A tyrosine near the C-terminus of the FAD assembly factor SdhE marked the site addressed here, a mostly helical surface that also offered a tryptophan and several charged side chains. SdhE was the target, and the binder was a 91-residue minibinder. All structures and binding outcomes described here were computed, and none was measured.

Target sequence: MDDGASALPPLSRLRWLCRRGMKELDVMLEAYLARAWETASQDEKQAFVRLLDRQDPELWDWLTGRTEPEERDLAHVVSRIRQPYAD

Starting binder: HGEEEARRRLKEEAYEIGRAFEREFRRRFREKYGGEPSEEARREELEVLIRAEIIQVKIPDPKKRRSLKEIRRYIREFEELRRRVDRVLDQ

The starting binder met the site with its second helix. Its Leu46 and Ile50 lay against the target's Glu24 and Val27, while its Ile50, Arg51 and Ile54 gathered around that tyrosine, Tyr85. Binder Glu53 and Val57 covered the target's surface from Trp60 to Arg66, and binder Lys58 reached the backbone of target Ala86. In each round, a script mutated the best binder so far, called the baseline.

Round 1 combined Ile50Asn and Arg51Pro. Ile50 had rested against the target's Glu24, Val27, Met28 and Tyr85. Arg51 had touched target Tyr85, hydrogen-bonded to the Pro84 backbone and paired with Asp87. Judged against the baseline, the variant's predicted hold on the target was far looser. No reliable bound arrangement emerged. Asparagine probably suited the greasy patch poorly, and proline, lacking a backbone NH, may have distorted the helix.

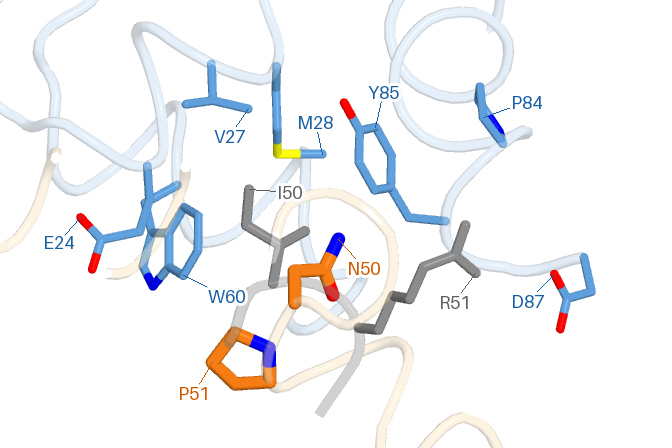
Ile50Asn and Arg51Pro are overlaid on the baseline pose, with old side chains gray, new ones orange, and target residues including Val27, Met28 and Tyr85 blue. These views use one predicted model apiece and draw its polar contacts as dashes; some don't hold up in repeat predictions, and the text doesn't count them.

Round 2 made Lys11Ala in the first helix and Pro60Lys in the second, where neither original residue had steadily touched the target. Following these mutations, the complex showed improved predicted binding, and the variant became the baseline. The new residues made no steady contact either, so contacts did not explain the gain. Better helix formation was one possibility.

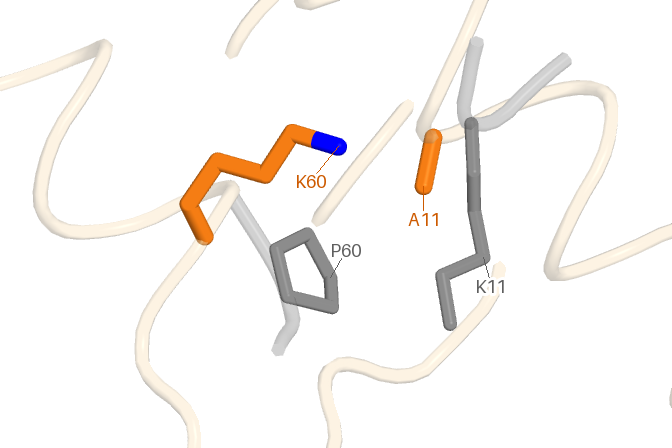
Lys11Ala and Pro60Lys are shown, with no target residue near enough to draw.

Round 3 introduced Ile50Phe, Arg51Ile and Lys58Trp. Ile50 had sat among target Val27, Met28 and Tyr85, while the two basic residues had hydrogen-bonded to the target backbone at Pro84 and Ala86. According to the structural model, the set greatly decreased binding. The variant could not be placed with confidence. The aromatic rings may have crowded the interface, although no single mutation could be blamed.

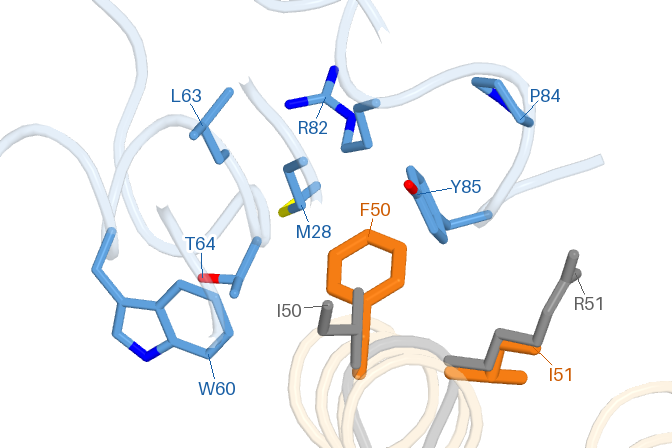
Ile50Phe and Arg51Ile are overlaid on the baseline pose near target Met28, Trp60 and Tyr85.

Round 4 paired Arg51Trp with Ile54Pro. Arg51 had contacted target Pro84 and Tyr85, and Ile54 had nestled among target Thr64, Arg82, Tyr85 and Ala86. Applied to this binder, the pair was predicted to be highly detrimental to binding. No dependable pose remained. A proline here would plausibly both bend the contact helix and remove a well-surrounded side chain.

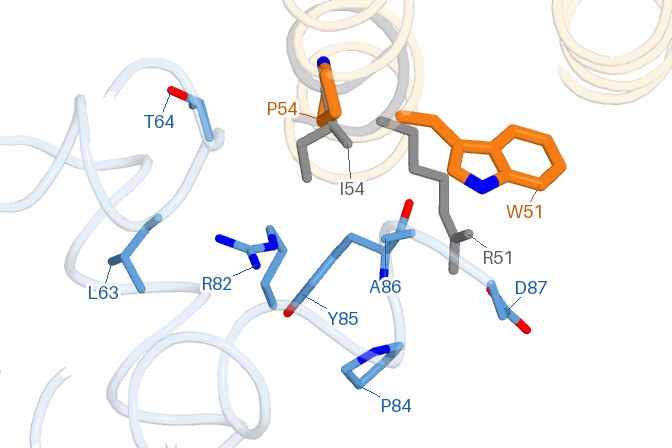
Ile54Pro and Arg51Trp are superimposed on the baseline pose beside target Thr64, Arg82 and Tyr85.

Round 5 made Phe21Leu in the first helix, with Leu68Ile and Asp90Asn in the third. None of these positions had lasting target contacts. Compared with the baseline, the variant's modelled grip was looser, and it was dropped. The replacements also lacked such contacts, leaving the loss unexplained at the interface.

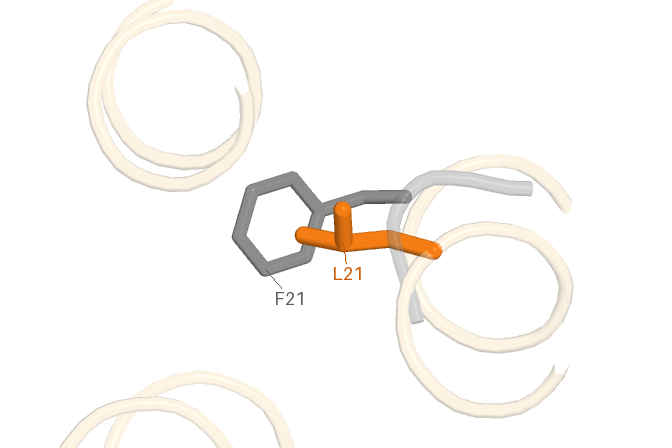
Phe21Leu is shown, with no target residue within drawing range.

Round 6 brought Glu47Leu, Glu53Leu and Lys58Val. Glu47 had only grazed target Val27 and Tyr85. Glu53 had leaned on target Trp60 and Thr64 and formed a salt bridge with Arg66, and Lys58 had bonded to target Ala86. After these changes, the complex showed severely impaired computed binding. Its geometry was uncertain. Hydrocarbon side chains cannot supply salt bridges or hydrogen bonds, which may have accounted for the loss.

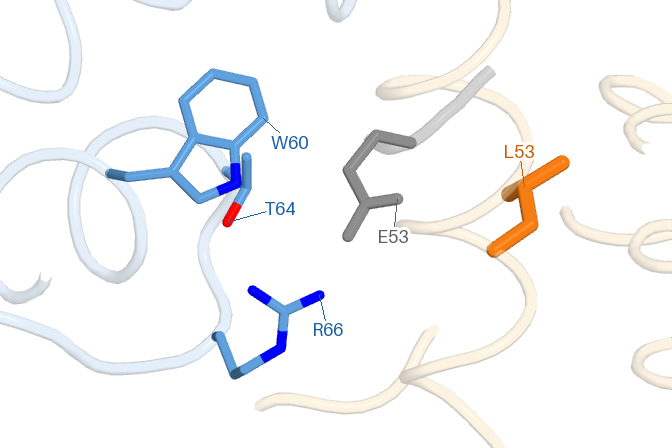
Glu53Leu is overlaid on the baseline pose beside target Trp60, Thr64 and Arg66.

Round 7 tried Pro37Ala in a loop, Gln56Met in the second helix and Val88Ile in the third, all at positions without a steady target partner. According to the model, they left binding essentially unaffected, and the baseline stood. No contacts were gained, consistent with positions that lay outside the binding face.

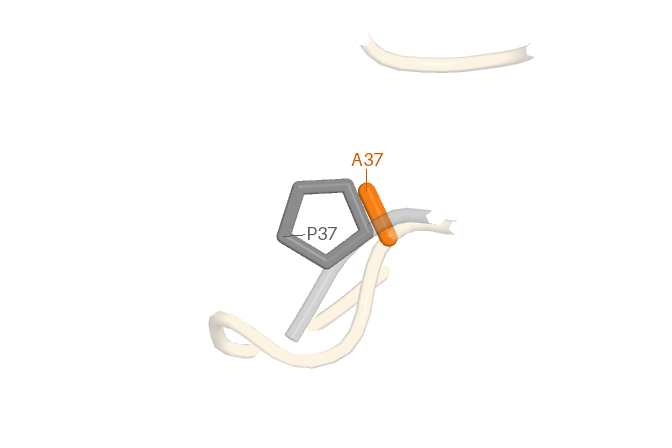
Pro37Ala is shown, with no target residue close enough to include.

Round 8 combined Leu46Ala, Arg51Tyr and Glu53Met. On the target, Leu46 had covered Lys23, Glu24 and Val27, Arg51 had engaged Pro84 and Tyr85, and Glu53 had met Trp60, Thr64 and Arg66. The combination was predicted to be strongly detrimental to binding. Ala46 still touched target Lys23 and Val27, Tyr51 kept only target Tyr85, and Met53 only target Trp60. Binder Glu45 gained a salt bridge to target Lys23, but this apparently could not offset thinner packing and the lost pairing with Arg66.

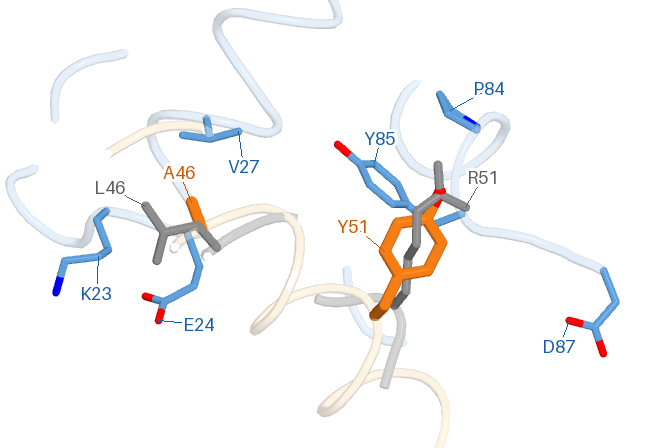
Leu46Ala and Arg51Tyr appear with target Lys23, Glu24, Val27, Pro84 and Tyr85.

Round 9 introduced Glu53Asn, Val57Asn and Lys58Met. Val57 had lain against target Thr64, Gly65 and Arg66, while Glu53 had paired with that arginine and Lys58 had bonded to target Ala86. Against the baseline, the variant's predicted hold was much weaker. No trustworthy pose was found, perhaps because a charge pair, a nonpolar contact and a hydrogen-bond donor were altered together.

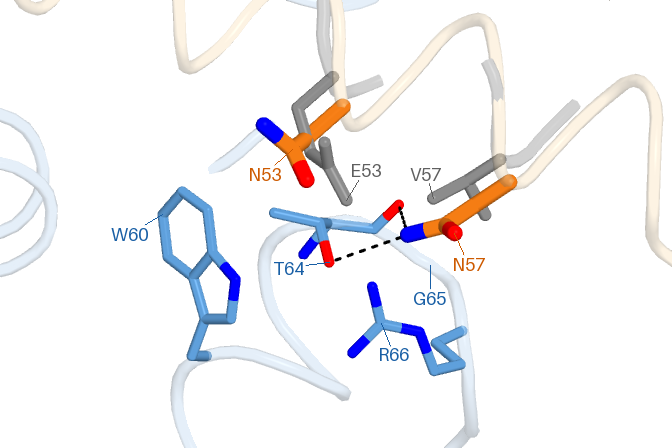
Val57Asn and Glu53Asn appear with target Trp60, Thr64, Gly65 and Arg66.

Round 10 made Leu46Glu, Ile50Met and Glu53Tyr. Leu46 and Ile50 had shared target Glu24 and Val27, and Glu53 had bridged to target Arg66. Following these mutations, modelled binding was greatly impaired. The new contacts could not be assigned. Glutamate at position 46 may have been repelled by target Glu24, while tyrosine offered Arg66 no countercharge.

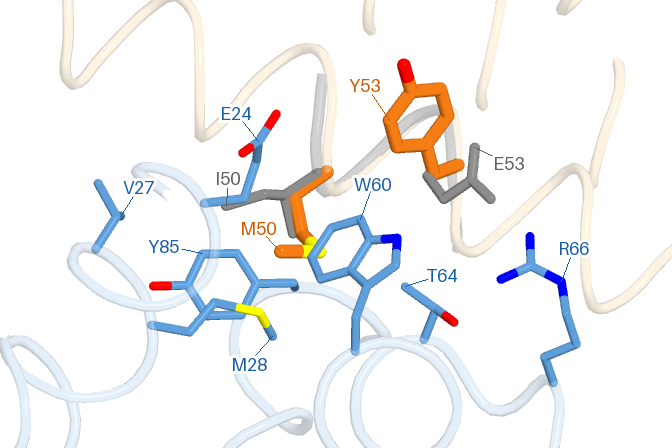
Glu53Tyr and Ile50Met are laid over the baseline pose near target Met28, Trp60 and Arg66.

Round 11 tested Leu46Gln, Ile50Phe and Val57Gln. The original side chains had spanned the target from Lys23 through Met28 to the loop at Gly65. In the structural model, the mutations sharply decreased binding. The binder had no well-defined placement. Polar amides at both ends of its nonpolar stripe, with a bulky ring between, probably matched the surface poorly.

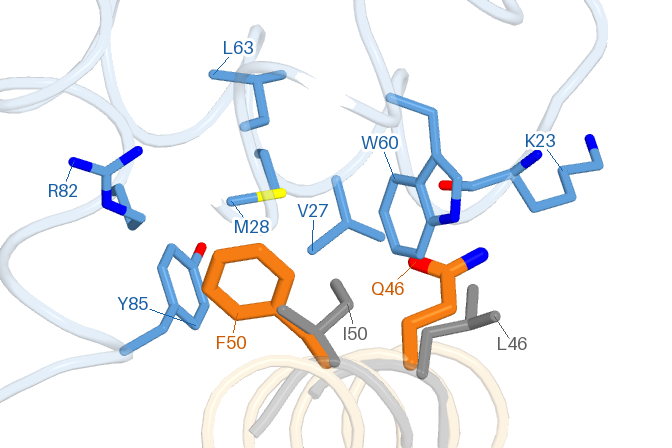
Ile50Phe and Leu46Gln are overlaid on the baseline pose near target Lys23, Val27, Met28 and Trp60.

Round 12 brought Ile54Gln, Val57Gln and Lys58Met. Ile54 and Val57 had both pressed on target Thr64, and Ile54 and Lys58 had both reached target Ala86. Applied to the baseline, the set was predicted to be very harmful to binding. No convincing complex formed. Flexible, polar glutamines were likely poor substitutes for compact branched side chains, though losing the lysine may also have mattered.

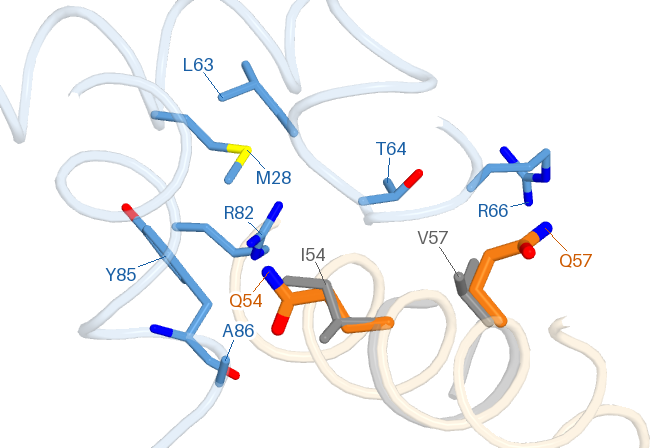
Val57Gln and Ile54Gln are superimposed on the baseline pose beside target Thr64, Arg66, Arg82 and Tyr85.

Round 13 combined Glu22Gln in the first helix, Gly35Asp in a loop and Arg51Ile. Only Arg51 had steadily engaged the target, at Tyr85 and the Pro84 backbone. Judged against the baseline, the variant's predicted hold was firmer, and all three mutations were carried forward. Ile51 lay against target Tyr85 without the backbone hydrogen bond, so that bond appeared dispensable. A nonpolar neighbor may have suited the ring, but the credit could not be divided. The result also suggested that Arg51Ile had not been the main problem in round 3.

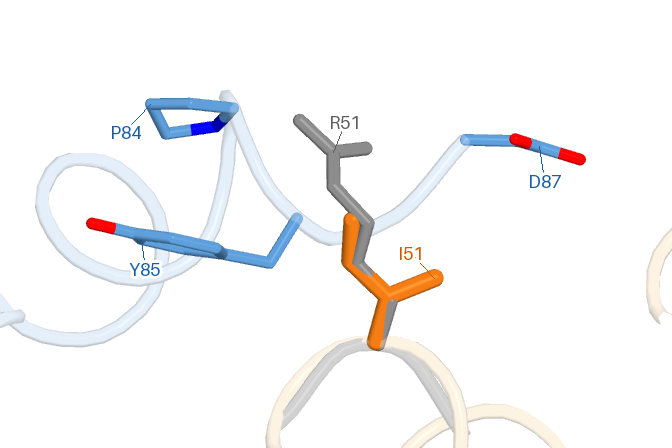
Arg51Ile appears with target Pro84, Tyr85 and Asp87.

Round 14 made Leu46His, Glu47Met and Val57Tyr. Leu46 had rested on target Lys23, Glu24 and Val27, Glu47 had brushed target Val27 and Tyr85, and Val57 had fitted against target Thr64 through Arg66. With these mutations, the complex showed much poorer computed binding. Its arrangement was unresolved. Rings may have fitted badly where aliphatic side chains had sat.

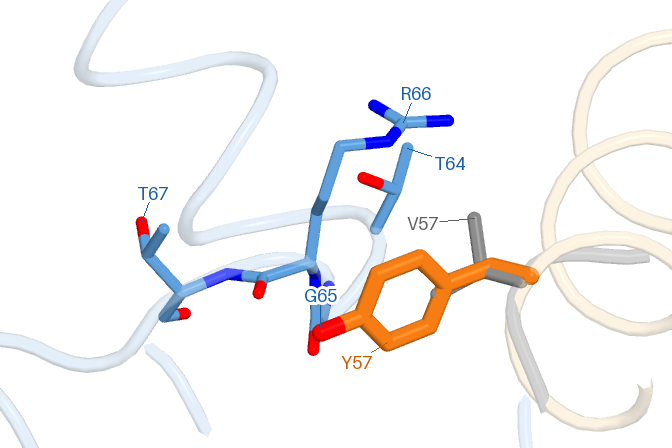
Val57Tyr is laid over the baseline pose beside target Thr64, Gly65, Arg66 and Thr67.

Round 15 paired Val57Tyr with Arg73Tyr. Val57 had faced the target's Gly65 loop, and Arg73, in the binder's third helix, had formed a salt bridge with target Asp87. According to the model, the pair greatly decreased binding. No contacts could be read reliably. Crowding at position 57 would fit both this round and the previous one, but removal of the positive charge was another candidate.

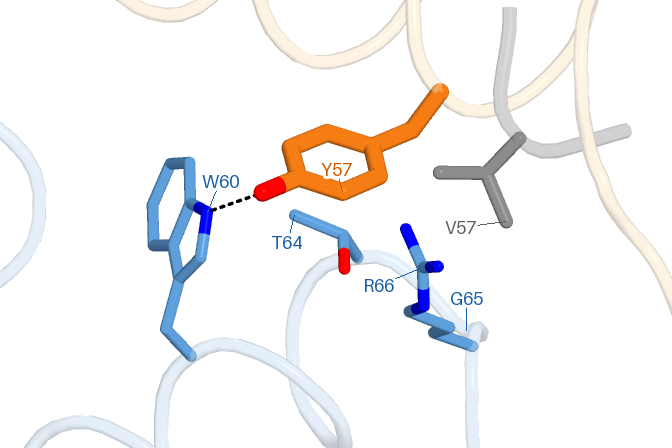
Val57Tyr appears with target Trp60, Thr64, Gly65 and Arg66.

Round 16 introduced Phe21Leu, the loop mutation Glu36Arg, and Glu77Arg. The first two positions had no steady target contact, while Glu77 in the third helix had sat near the likewise negative target Asp87. Applied to this binder, the set was predicted to be beneficial for binding, and it became the baseline. Arg77 hydrogen-bonded to the backbone of target Ala86 and Asp87, whereas Leu21 and Arg36 found no partner. Replacing repulsion with hydrogen bonds was the likeliest explanation, though it was not isolated. Phe21Leu had now appeared in both a losing and a winning set, so its own effect remained unknown.

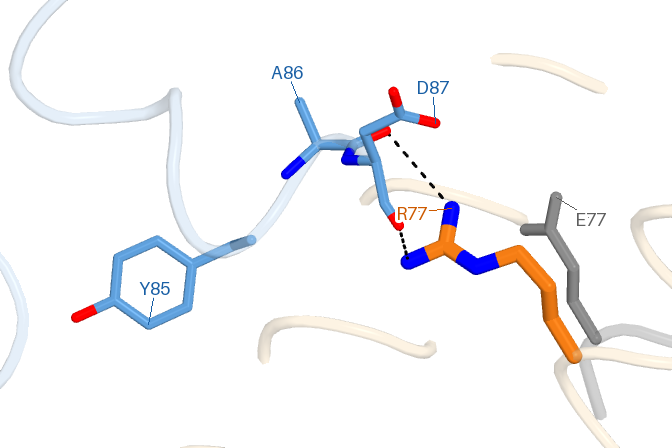
Glu77Arg appears with target Tyr85, Ala86 and Asp87.

Round 17 tried Arg43Lys, Leu46Phe and Ile50Ser. Arg43 had lacked a steady partner, Leu46 had covered target Lys23, Glu24 and Val27, and Ile50 now reached target Trp60 as well as its earlier neighbors. Relative to the baseline, the expected hold on the target was far looser. No credible pose emerged. Serine probably left the nonpolar center underfilled, and phenylalanine may have added strain.

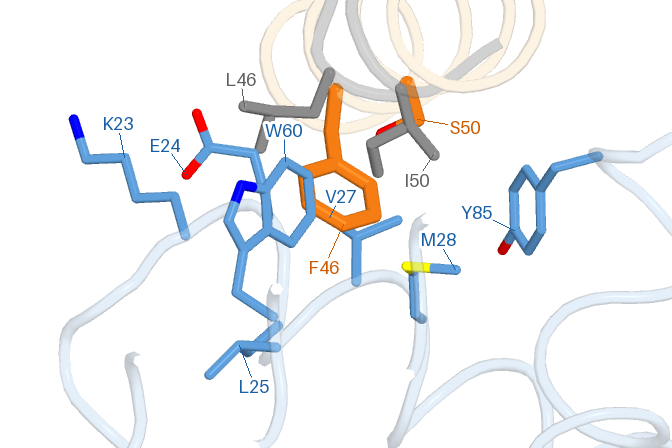
Ile50Ser and Leu46Phe are overlaid on the baseline pose near target Glu24, Val27, Met28 and Trp60.

Round 18 combined Ile50Gly, Ile54Asn and Val57Ser. These branched residues had together covered target residues including Met28, Trp60, Thr64 and Tyr85. Following the mutations, predicted binding was severely impaired. The binder could not be reliably positioned, presumably because much of its nonpolar face was gone and glycine loosened the helix.

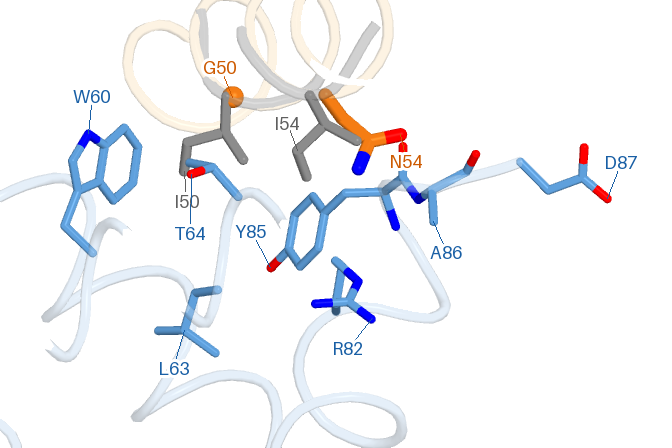
Ile50Gly and Ile54Asn are superimposed on the baseline pose beside target Trp60, Thr64, Arg82 and Tyr85.

The best design overall came from round 16 and carried Lys11Ala, Phe21Leu, Glu22Gln, Gly35Asp, Glu36Arg, Arg51Ile, Pro60Lys and Glu77Arg. It was predicted to bind far better than the start, with a confidently modelled interface.

Final binder: HGEEEARRRLAEEAYEIGRALQREFRRRFREKYGDRPSEEARREELEVLIIAEIIQVKIKDPKKRRSLKEIRRYIRRFEELRRRVDRVLDQ

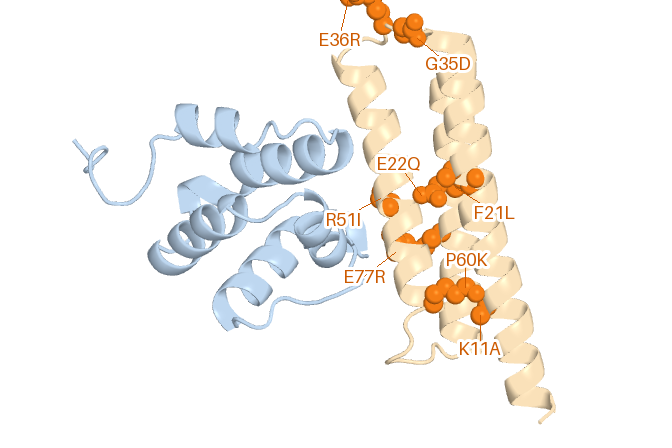
The whole final complex is shown with the target pale blue, the binder pale orange, and side chains that differ from the start as orange spheres.

The predictions favored an unbroken binder helix bearing a stripe of branched nonpolar side chains. Leu46 lay over target Lys23, Glu24 and Val27, Ile50 among target Met28, Trp60 and Tyr85, Ile54 between target Thr64, Arg82 and Tyr85, and the small Val57 against the target's Gly65 loop. Beside this stripe, they favored keeping Glu53 for target Arg66 and Lys58 for the target's Ala86 backbone. Every variant that altered these positions fared far worse, although each carried several mutations, so the evidence applied more firmly to the group than to any member.

There was more freedom at the rim, where the predictions accepted isoleucine at binder position 51 against target Tyr85 and favored a design with arginine at 77 near the target's acidic end. They disfavored sets that put proline into the contact stretch, removed the charge facing target Arg66, or exchanged the stripe's side chains for polar, tiny or aromatic ones.